# Designing a minibinder against an Actinomycetes helix-turn-helix transcriptional regulator

Target sequence: MERVRVVVQAADHLSMTGLITYLGSRPDVELLEGTVHAKPDVVVMAVNRLSTEVVSRLRRAAAHVGAPVVLIVDEVGESEVLTAVECRIVAILPRATVSDQLVLRSVLSAASGGGVMPPNMVAELLRHVQRLQQQVLDPEGGRDRLSAREADVLRLMADGLDTAEIAGRLSYSERTIKNVFYGITARLNLRNRPHAVAYALRKGMI

Starting binder: SMSVEEIEEAAQRKHRIIFKLLRELRREQRKQKRVRHSSRSIRERVRSRLLEIASELIEALKELLRLLKMLEAA

Predicted structure:
């Protein structure tokens, strides 16, 4: 029986030691030291959360090593699941509920091209993809896809008011108005404020 | 009726399909951003591919959730 070759990366010493001790005791696993010449079949990574630094490390690992990743994490949000997939993460294990058996099973599953995802994350991912599908089917979402605040800002700009005038009219700071425009353009994938106004008028959103 | 082992194997196959489809979805989402100023024909092809991938993902995720619930009950 071929042993699964595993590299362990952990953010804290206790997690690292625990993972190495457990996986190193298993006859079906061969622990590899560092990133030397042997190519791992699976990478196990334990971190607190998917910070920018962690995502950077995962992307490097995917580019250089190419092996599937089993992620043990304290917290993961719905939006972070898609980022994880881009990093070749195939198993996401919440630290609070993870067991030695689940880690081993996840490693063996990942080595054979499978994965492991808790049912609550499957349900969250399902809801995310359903929302994305609805957004693609109906990107305009009718006239009320903008919040009342967003619509008010766009209407006032369409009437020729500048940021200071809009802020005064709506009793917001200018910074708040600028952030509203940024949020609209980023969310709707528009180039600038005039484009956002024109888009909203053409689509009857305002 | 399916044994626990059969359910686990089916779930593993669904995981594999789902992760492949998720990578495809992200690739098409990035393409959608790149082609936002391209012709209507190009934008519509990307939109259609996104809808197709999303539909396949939804069905696979529903089935995986069903299989995982069966394992929980067993």
């Amino acid at each position: 029986m071929e042993r699964v070759r595993v590299v362990v990366q952990a953010a804290d010493h206790l997690s690292m030691t625990g993972l190495i001790t457990y996986l190193g005791s298993r006859p079906d696993v061969e622990l590899l030291e560092g990133t030397v010449h042997a190519k791992p079949d699976v990478v196990v990574m334990a971190v607190n959360r998917l910070s920018t630094e962690v995502v950077s490390r995962l992307r490097r690992a995917a580019a250089h090593v190419g092996a599937p990743v089993v992620l043990i994490v304290d917290e993961v949000g719905e939006s972070e699941v898609l980022t994880a997939v881009e990093c070749r993460i195939v198993a996401i294990l919440p630290r609070a509920t993870v067991s030695d058996q689940l880690v081993l099973r996840s490693v063996l599953s990942a080595a054979s091209g499978g994965g492991v995802m808790p049912p609550n994350m499957v349900a969250e991912l399902l809801r995310h993809v359903q929302r994305l599908q609805q957004q693609v089917l109906d990107p305009e979402g009718g006239r009320d896809r903008l919040s009342a605040r967003e619509a008010d800002v766009l209407r006032l700009m369409a009437d020729g008011l500048d940021t200071a005038e809009i802020a005064g009219r709506l009793s917001y700071s200018e910074r708040t108005i600028k952030n509203v425009f940024y949020g609209i353009t980023a969310r709707l994938n528009l180039r600038n404020r005039p484009h956002a106004v024109a888009y909203a008028l053409r689509k009857g959103m305002i | 009726s399916m044994s626990v082992e059969e359910i686990e194997e089916a779930a593993q196959r669904k995981h594999r399909i789902i992760f492949k489809l998720l990578r495809e979805l992200r690739r098409e989402q990035r393409k959608q951003k790149r082609v936002r100023h391209s012709s209507r024909s190009i934008r519509e092809r990307v939109r259609s591919r996104l809808l197709e991938i999303a539909s396949e993902l939804i069905e696979a995720l529903k089935e995986l959730l069903r299989l995982l619930k069966m394992l929980e009950a067993a």

All structures and binding effects described here are computed predictions, not measurements.

## Round 1: Leu68 to Met

Q: Does Leu68 to Met, in binder helix 2, favour binding or disfavour it relative to the parent, the best design so far?

A: Neither, by prediction. Met keeps leucine's contact with target Pro119 and adds Val122, but binder Leu65 leaves Pro119. The parent stays.

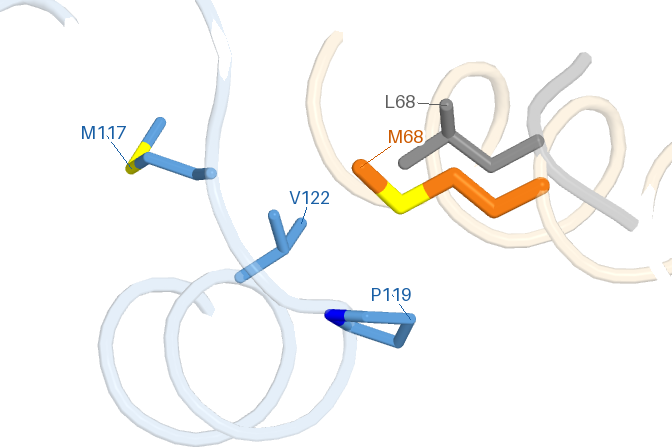
Leu68 to Met beside target Pro119 and Val122, with the old side chain gray, the new one orange and target residues blue. Only one of the repeated predictions is pictured each time, with dashes for its possible hydrogen bonds; only those that persist from model to model count as bonds in the text.

## Round 2: Gln12 to Asn, Arg26 to Lys

Q: Do these helix 1 mutations make a stronger binder than the parent, or a weaker one?

A: Neither; predicted binding is equivalent, so the parent stays. The shorter Asn12 keeps a hydrogen bond to target Ser109 but loses one to the Gly115 backbone. Lys26 still touches target Glu86, without arginine's salt bridge or Leu82 contact. Those interactions appear dispensable.

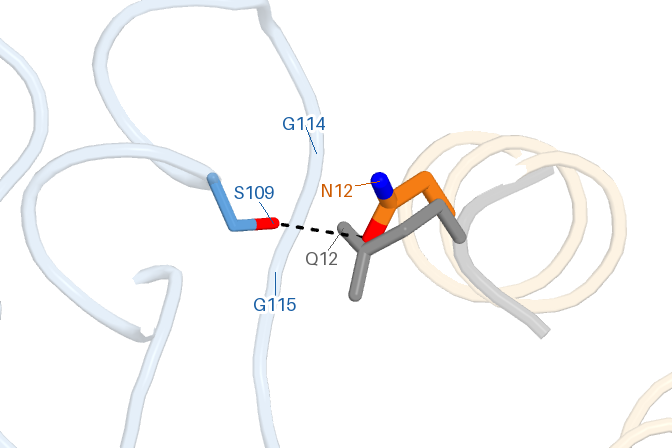
Gln12 to Asn near target Ser109 and Gly115.

## Round 3: Gln29 to Val, Ile58 to Tyr

Q: Explain whether this variant gains or loses affinity.

A: It loses predicted affinity and is dropped. In helix 1, Val29 gives up glutamine's contact with target Leu132. In helix 2, Ile58 fits among target Leu126, Val129, Gln130 and Gln133, whereas Tyr misses Gln133. Binder Gln12 also loses its hydrogen bonds, so the bulky ring may shift the pose.

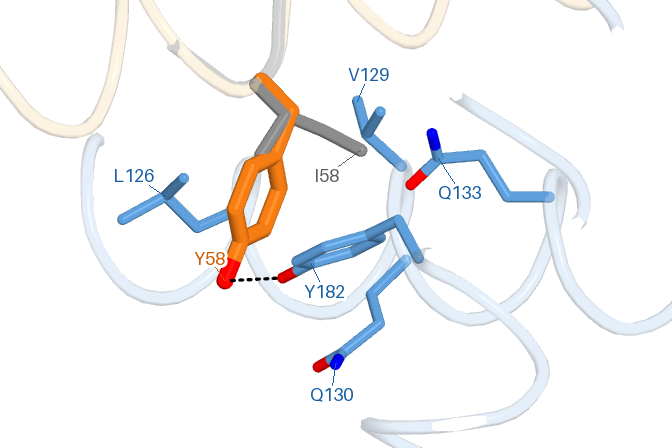
Ile58 to Tyr near target Leu126, Val129, Gln130 and Gln133, with the old binder overlaid on the new pose.

## Round 4: Phe19 to Gln

Q: Does this helix 1 mutation favour binding or disfavour it?

A: It disfavours modelled binding, and Phe stays. The ring rests on hydrophobic target Val85, Val90 and Met117, while Gln only grazes Val85. Binder Gln12 and His15 lose their hydrogen bonds too. Gln seems to surrender packing without gaining anything in return.

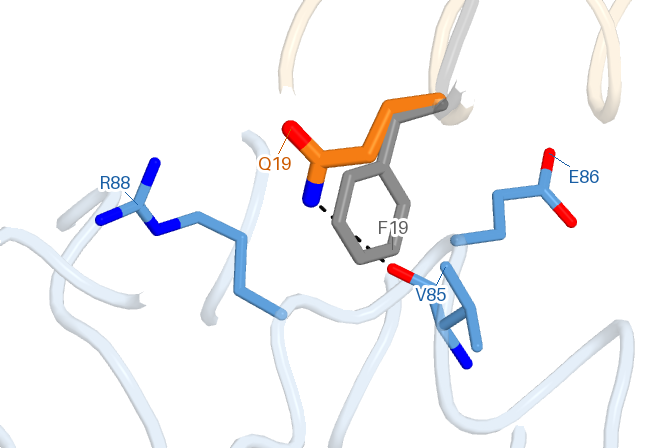
Phe19 to Gln near target Val85, Glu86 and Arg88, with the old binder overlaid on the new pose.

## Round 5: Gln29 to Pro, Leu51 to Phe

Q: Is this variant a stronger binder or a weaker one?

A: Neither, by prediction, and the parent stays. Pro29 loses target Leu132. In helix 2, Phe51 keeps leucine's contacts with target Val136 and Leu137, adding packing and a backbone hydrogen bond with Gln133. Gains and losses may cancel.

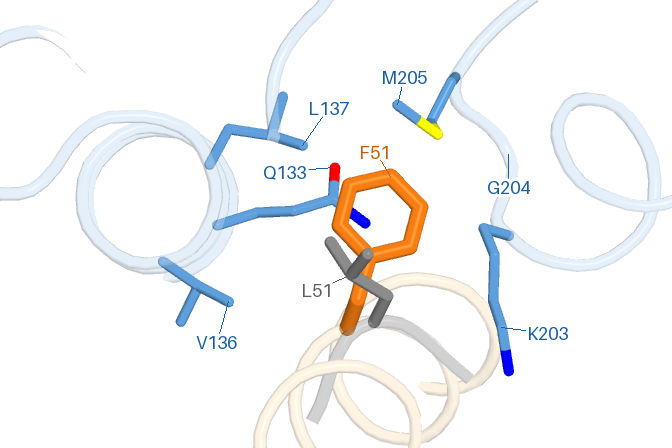
Leu51 to Phe near target Gln133, Val136 and Leu137, with the old binder overlaid on the new pose.

## Round 6: Gln12 to Asp, His15 to Met

Q: Explain whether these helix 1 mutations raise or lower affinity.

A: They raise predicted affinity, giving a new parent. Asp12 keeps the hydrogen bond to target Ser109, though not to Gly115. His15 touches target Gly115 and Val116 and hydrogen-bonds to the Met117 backbone; Met15 instead packs against Gly115 and Met117. Binder Arg16 gains a hydrogen bond to target Ser112, while binder Arg30 loses its salt bridge to Glu86. Flexible, nonpolar Met may suit this loop, but neither mutation is tested alone.

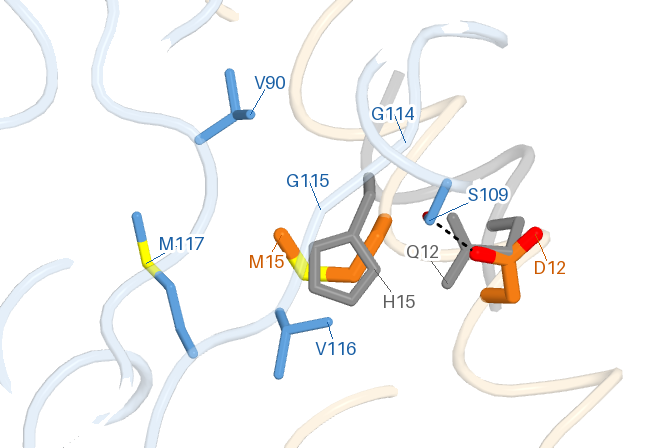
His15 to Met and Gln12 to Asp beside target Ser109, Gly115, Val116 and Met117.

## Round 7: Arg26 to Phe, Leu68 to Gln

Q: Does this pair favour binding or disfavour it?

A: It favours predicted binding and becomes the parent. Arg26 by now touches only target Glu86, whereas Phe also covers Leu82 and Val85, a plausible hydrophobic gain. Gln68 keeps target Pro119 and trades Val122 for a hydrogen bond to the Met117 backbone. This round cannot divide the credit.

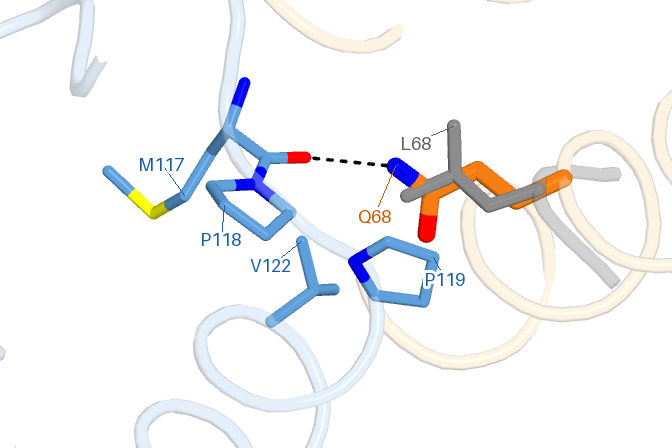
Leu68 to Gln near target Met117, Pro119 and Val122.

## Round 8: Leu51 to Tyr, Leu65 to Glu

Q: Do these helix 2 mutations make a stronger binder or a weaker one?

A: A weaker one, by prediction, so both are dropped. Tyr51 gains packing and a backbone hydrogen bond with target Gln133 but loses Val136. Leu65 sits against target Pro119, Val122 and Ala123, whereas Glu makes only glancing contacts. A charge probably suits this nonpolar patch poorly.

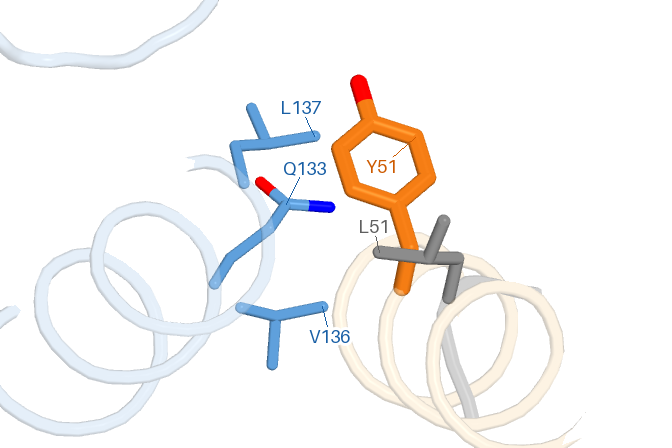
Leu51 to Tyr beside target Gln133, Val136 and Leu137.

## Round 9: Arg23 to Gln, Phe26 to Ile

Q: Explain whether these helix 1 mutations raise or lower affinity.

A: They lower computed affinity, and the parent stays. Gln23 removes a positive charge near target Arg88 and hydrogen-bonds to the Val85 backbone, which looks helpful. However, the shorter Ile26 keeps target Val85 and Glu86 but misses Leu82, possibly the greater effect.

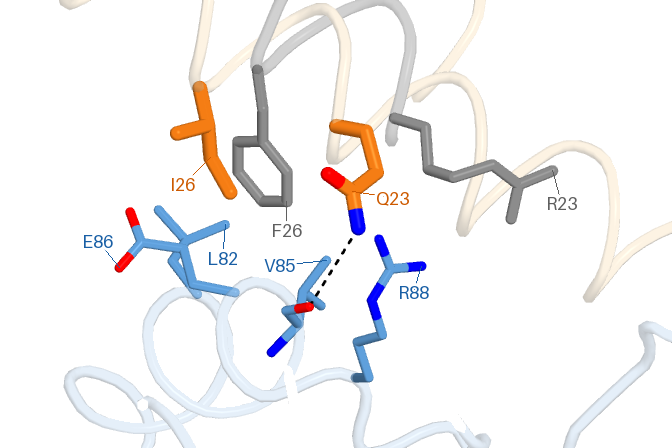
Phe26 to Ile and Arg23 to Gln near target Leu82, Val85, Glu86 and Arg88.

## Round 10: Leu22 to Met, Leu51 to Met

Q: Does this pair favour binding or disfavour it?

A: Neither, the prediction suggests, so both leucines stay. In helix 1, Met22 touches target Val85 and Leu125, as Leu does. Met51 retains target Val136 and Leu137 and adds Gln133. Similar hydrophobic side chains seem interchangeable here.

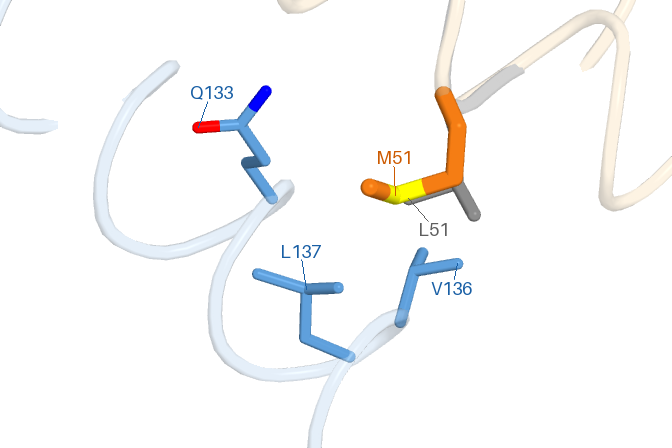
Leu51 to Met near target Gln133, Val136 and Leu137, with the old binder overlaid on the new pose.

## Round 11: Arg23 to Tyr, Phe26 to Trp

Q: Is this variant a stronger binder or a weaker one?

A: Neither; modelled binding is equivalent, and the parent stays. Tyr23 removes the like charge beside target Arg88 and brushes Val85, Arg88 and Val90. Trp26 keeps target Val85 and Glu86 but loses Leu82. Reduced repulsion may offset poorer packing.

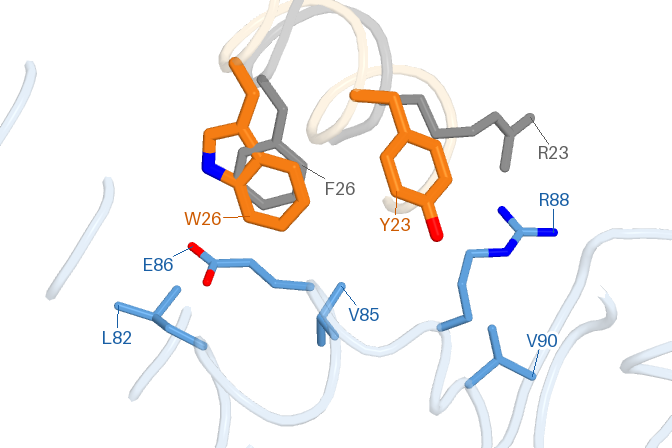
Phe26 to Trp and Arg23 to Tyr near target Leu82, Val85, Glu86, Arg88 and Val90.

## Round 12: Ile58 to Thr, Leu65 to Lys

Q: Explain whether these helix 2 mutations raise or lower affinity.

A: They lower predicted affinity and are dropped. The smaller Thr58 keeps target Leu126 but loses Val129, Gln130 and Gln133. Charged Lys65 leaves target Pro119 and Ala123 and only skims Val122. Both remove hydrophobic packing, so either could be responsible.

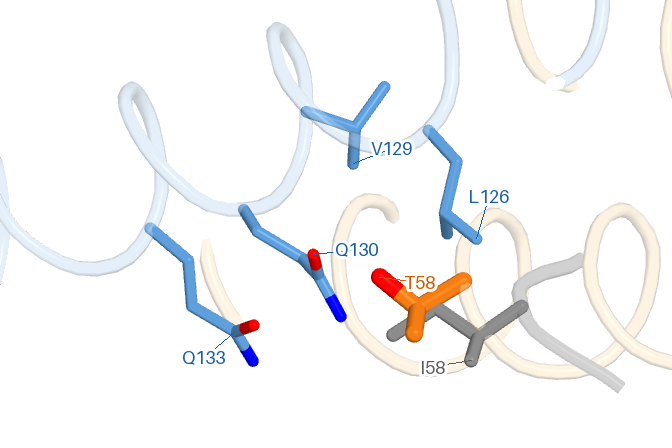
Ile58 to Thr beside target Leu126, Val129, Gln130 and Gln133.

## Round 13: Phe19 to Arg, Gln68 to Leu

Q: Does this pair favour binding or disfavour it?

A: It strongly disfavours predicted binding, and the parent stays. Phe19 here touches target Val90 and Gly114. Arg keeps Val90, touches Gly113 and hydrogen-bonds to the Ala110 and Gly114 backbones. Leu68 trades the hydrogen bond to target Met117 for Val122 packing. These contacts do not explain so large a loss, though confining arginine's charge against the loop may be costly.

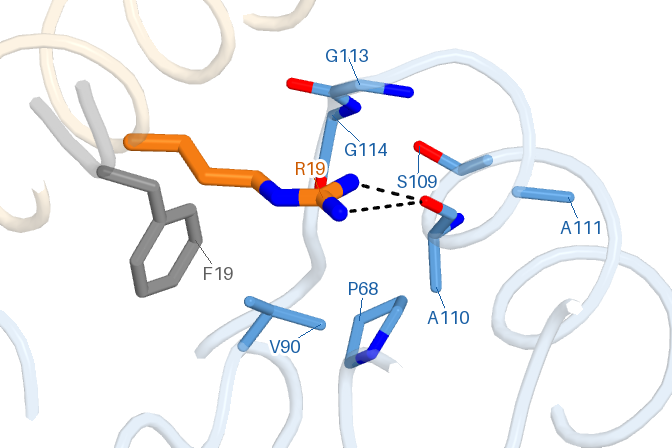
Phe19 to Arg near target Val90, Ala110, Gly113 and Gly114.

## Round 14: Phe26 to Trp

Q: Does this mutation alone make a stronger binder or a weaker one?

A: A weaker one, by prediction, so Phe stays. Trp touches only target Glu86, losing Leu82 and Val85; the larger ring apparently fits less well. This suggests that Tyr23 compensates in round 11.

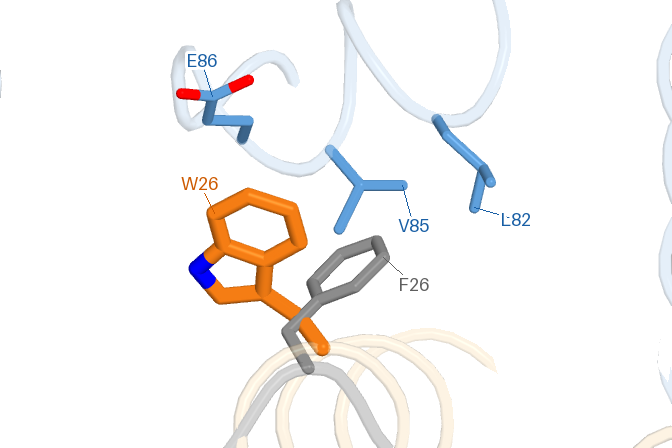
Phe26 to Trp beside target Leu82, Val85 and Glu86.

## Round 15: Gln68 to Asp

Q: Explain whether this variant gains or loses affinity.

A: Neither; predicted affinity is conserved, and Gln stays. The shorter Asp keeps target Pro119 but loses the hydrogen bond to Met117. That bond seems to matter little, hinting that Phe26 drives the gain in round 7.

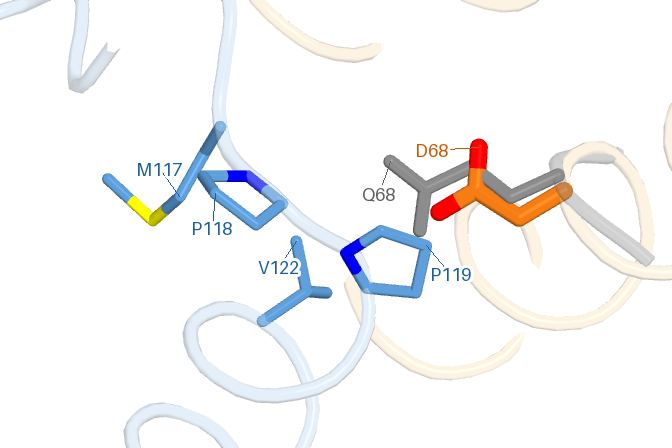
Gln68 to Asp near target Met117 and Pro119.

## Round 16: Phe19 to Asn

Q: Does this mutation favour binding or disfavour it?

A: It favours modelled binding, giving a new parent. Asn keeps target Val90 and hydrogen-bonds to the Gly113 and Gly114 backbones, while binder Met15 gains Gly114. Glycine leaves its backbone accessible, and a short, neutral amide may fit where the longer Gln and Arg do not, although Gln is tested in an earlier parent.

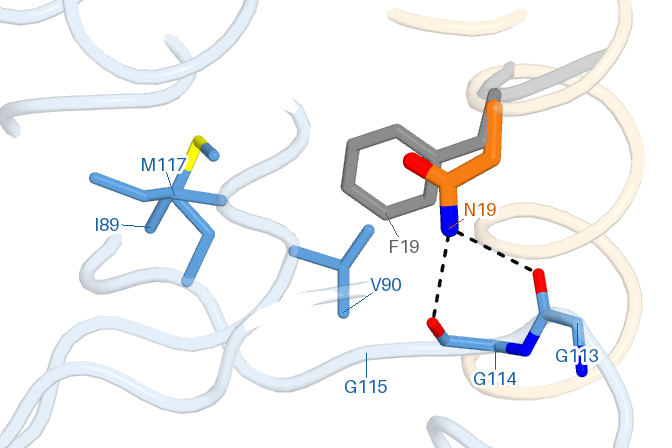
Phe19 to Asn beside target Val90, Gly113 and Gly114.

## Round 17: Leu57 to Tyr

Q: Does this helix 2 mutation make a stronger binder or a weaker one?

A: A weaker one, by prediction, so Leu stays. Both side chains touch target Val129, but with Tyr, binder Asn19, Leu22 and Phe26 lose target Val90, Leu125 and Leu82, respectively. The extra bulk may displace helix 1.

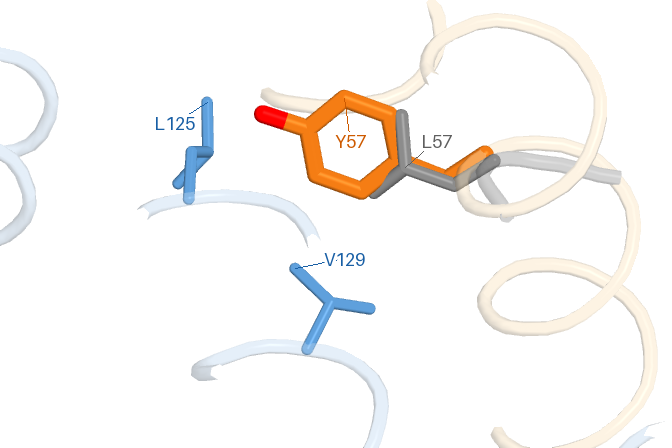
Leu57 to Tyr near target Leu125 and Val129, with the old binder overlaid on the new pose.

## The final design

The best design comes from round 16 and carries Asp12, Met15, Asn19, Phe26 and Gln68. It is predicted to bind far better than the start, with a confidently modelled interface.

Final binder: SMSVEEIEEAADRKMRIINKLLRELFREQRKQKRVRHSSRSIRERVRSRLLEIASELIEALKELLRLQKMLEAA

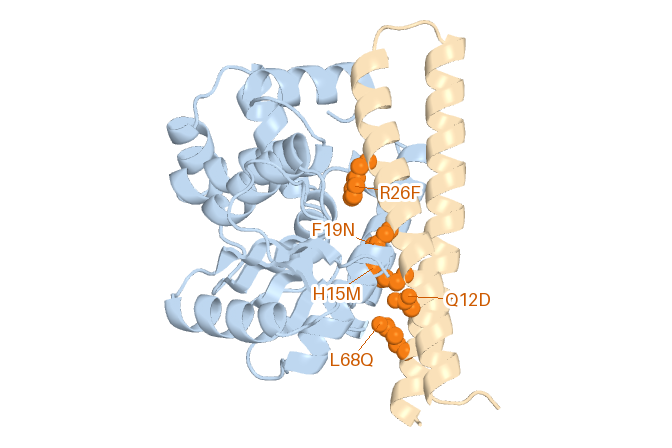
The final complex, with the target pale blue, the binder pale orange and side chains that differ from the start as orange spheres.

## What this target wants

On binder helix 1, the predictions favour short, neutral Asn19 against the backbone of the target's glycine-rich loop, and Phe26 across target Leu82, Val85 and Glu86. They also favour Asp12, bonded to target Ser109, together with nonpolar Met15 against the loop.

On helix 2, they favour retaining aliphatic Leu57, Ile58 and Leu65 along the target surface from Pro119 to Gln133, though the evidence for 58 and 65 comes from paired mutations. Binder positions 22 and 51 appear to accept similar hydrophobic residues, and 68 tolerates varied chemistry.

The predictions argue against Gln or Arg at binder position 19, Ile or Trp at 26, Tyr at 57 or 58, Thr at 58, and either charge at 65, with the firmest evidence for Gln19, Trp26 and Tyr57, each tested alone.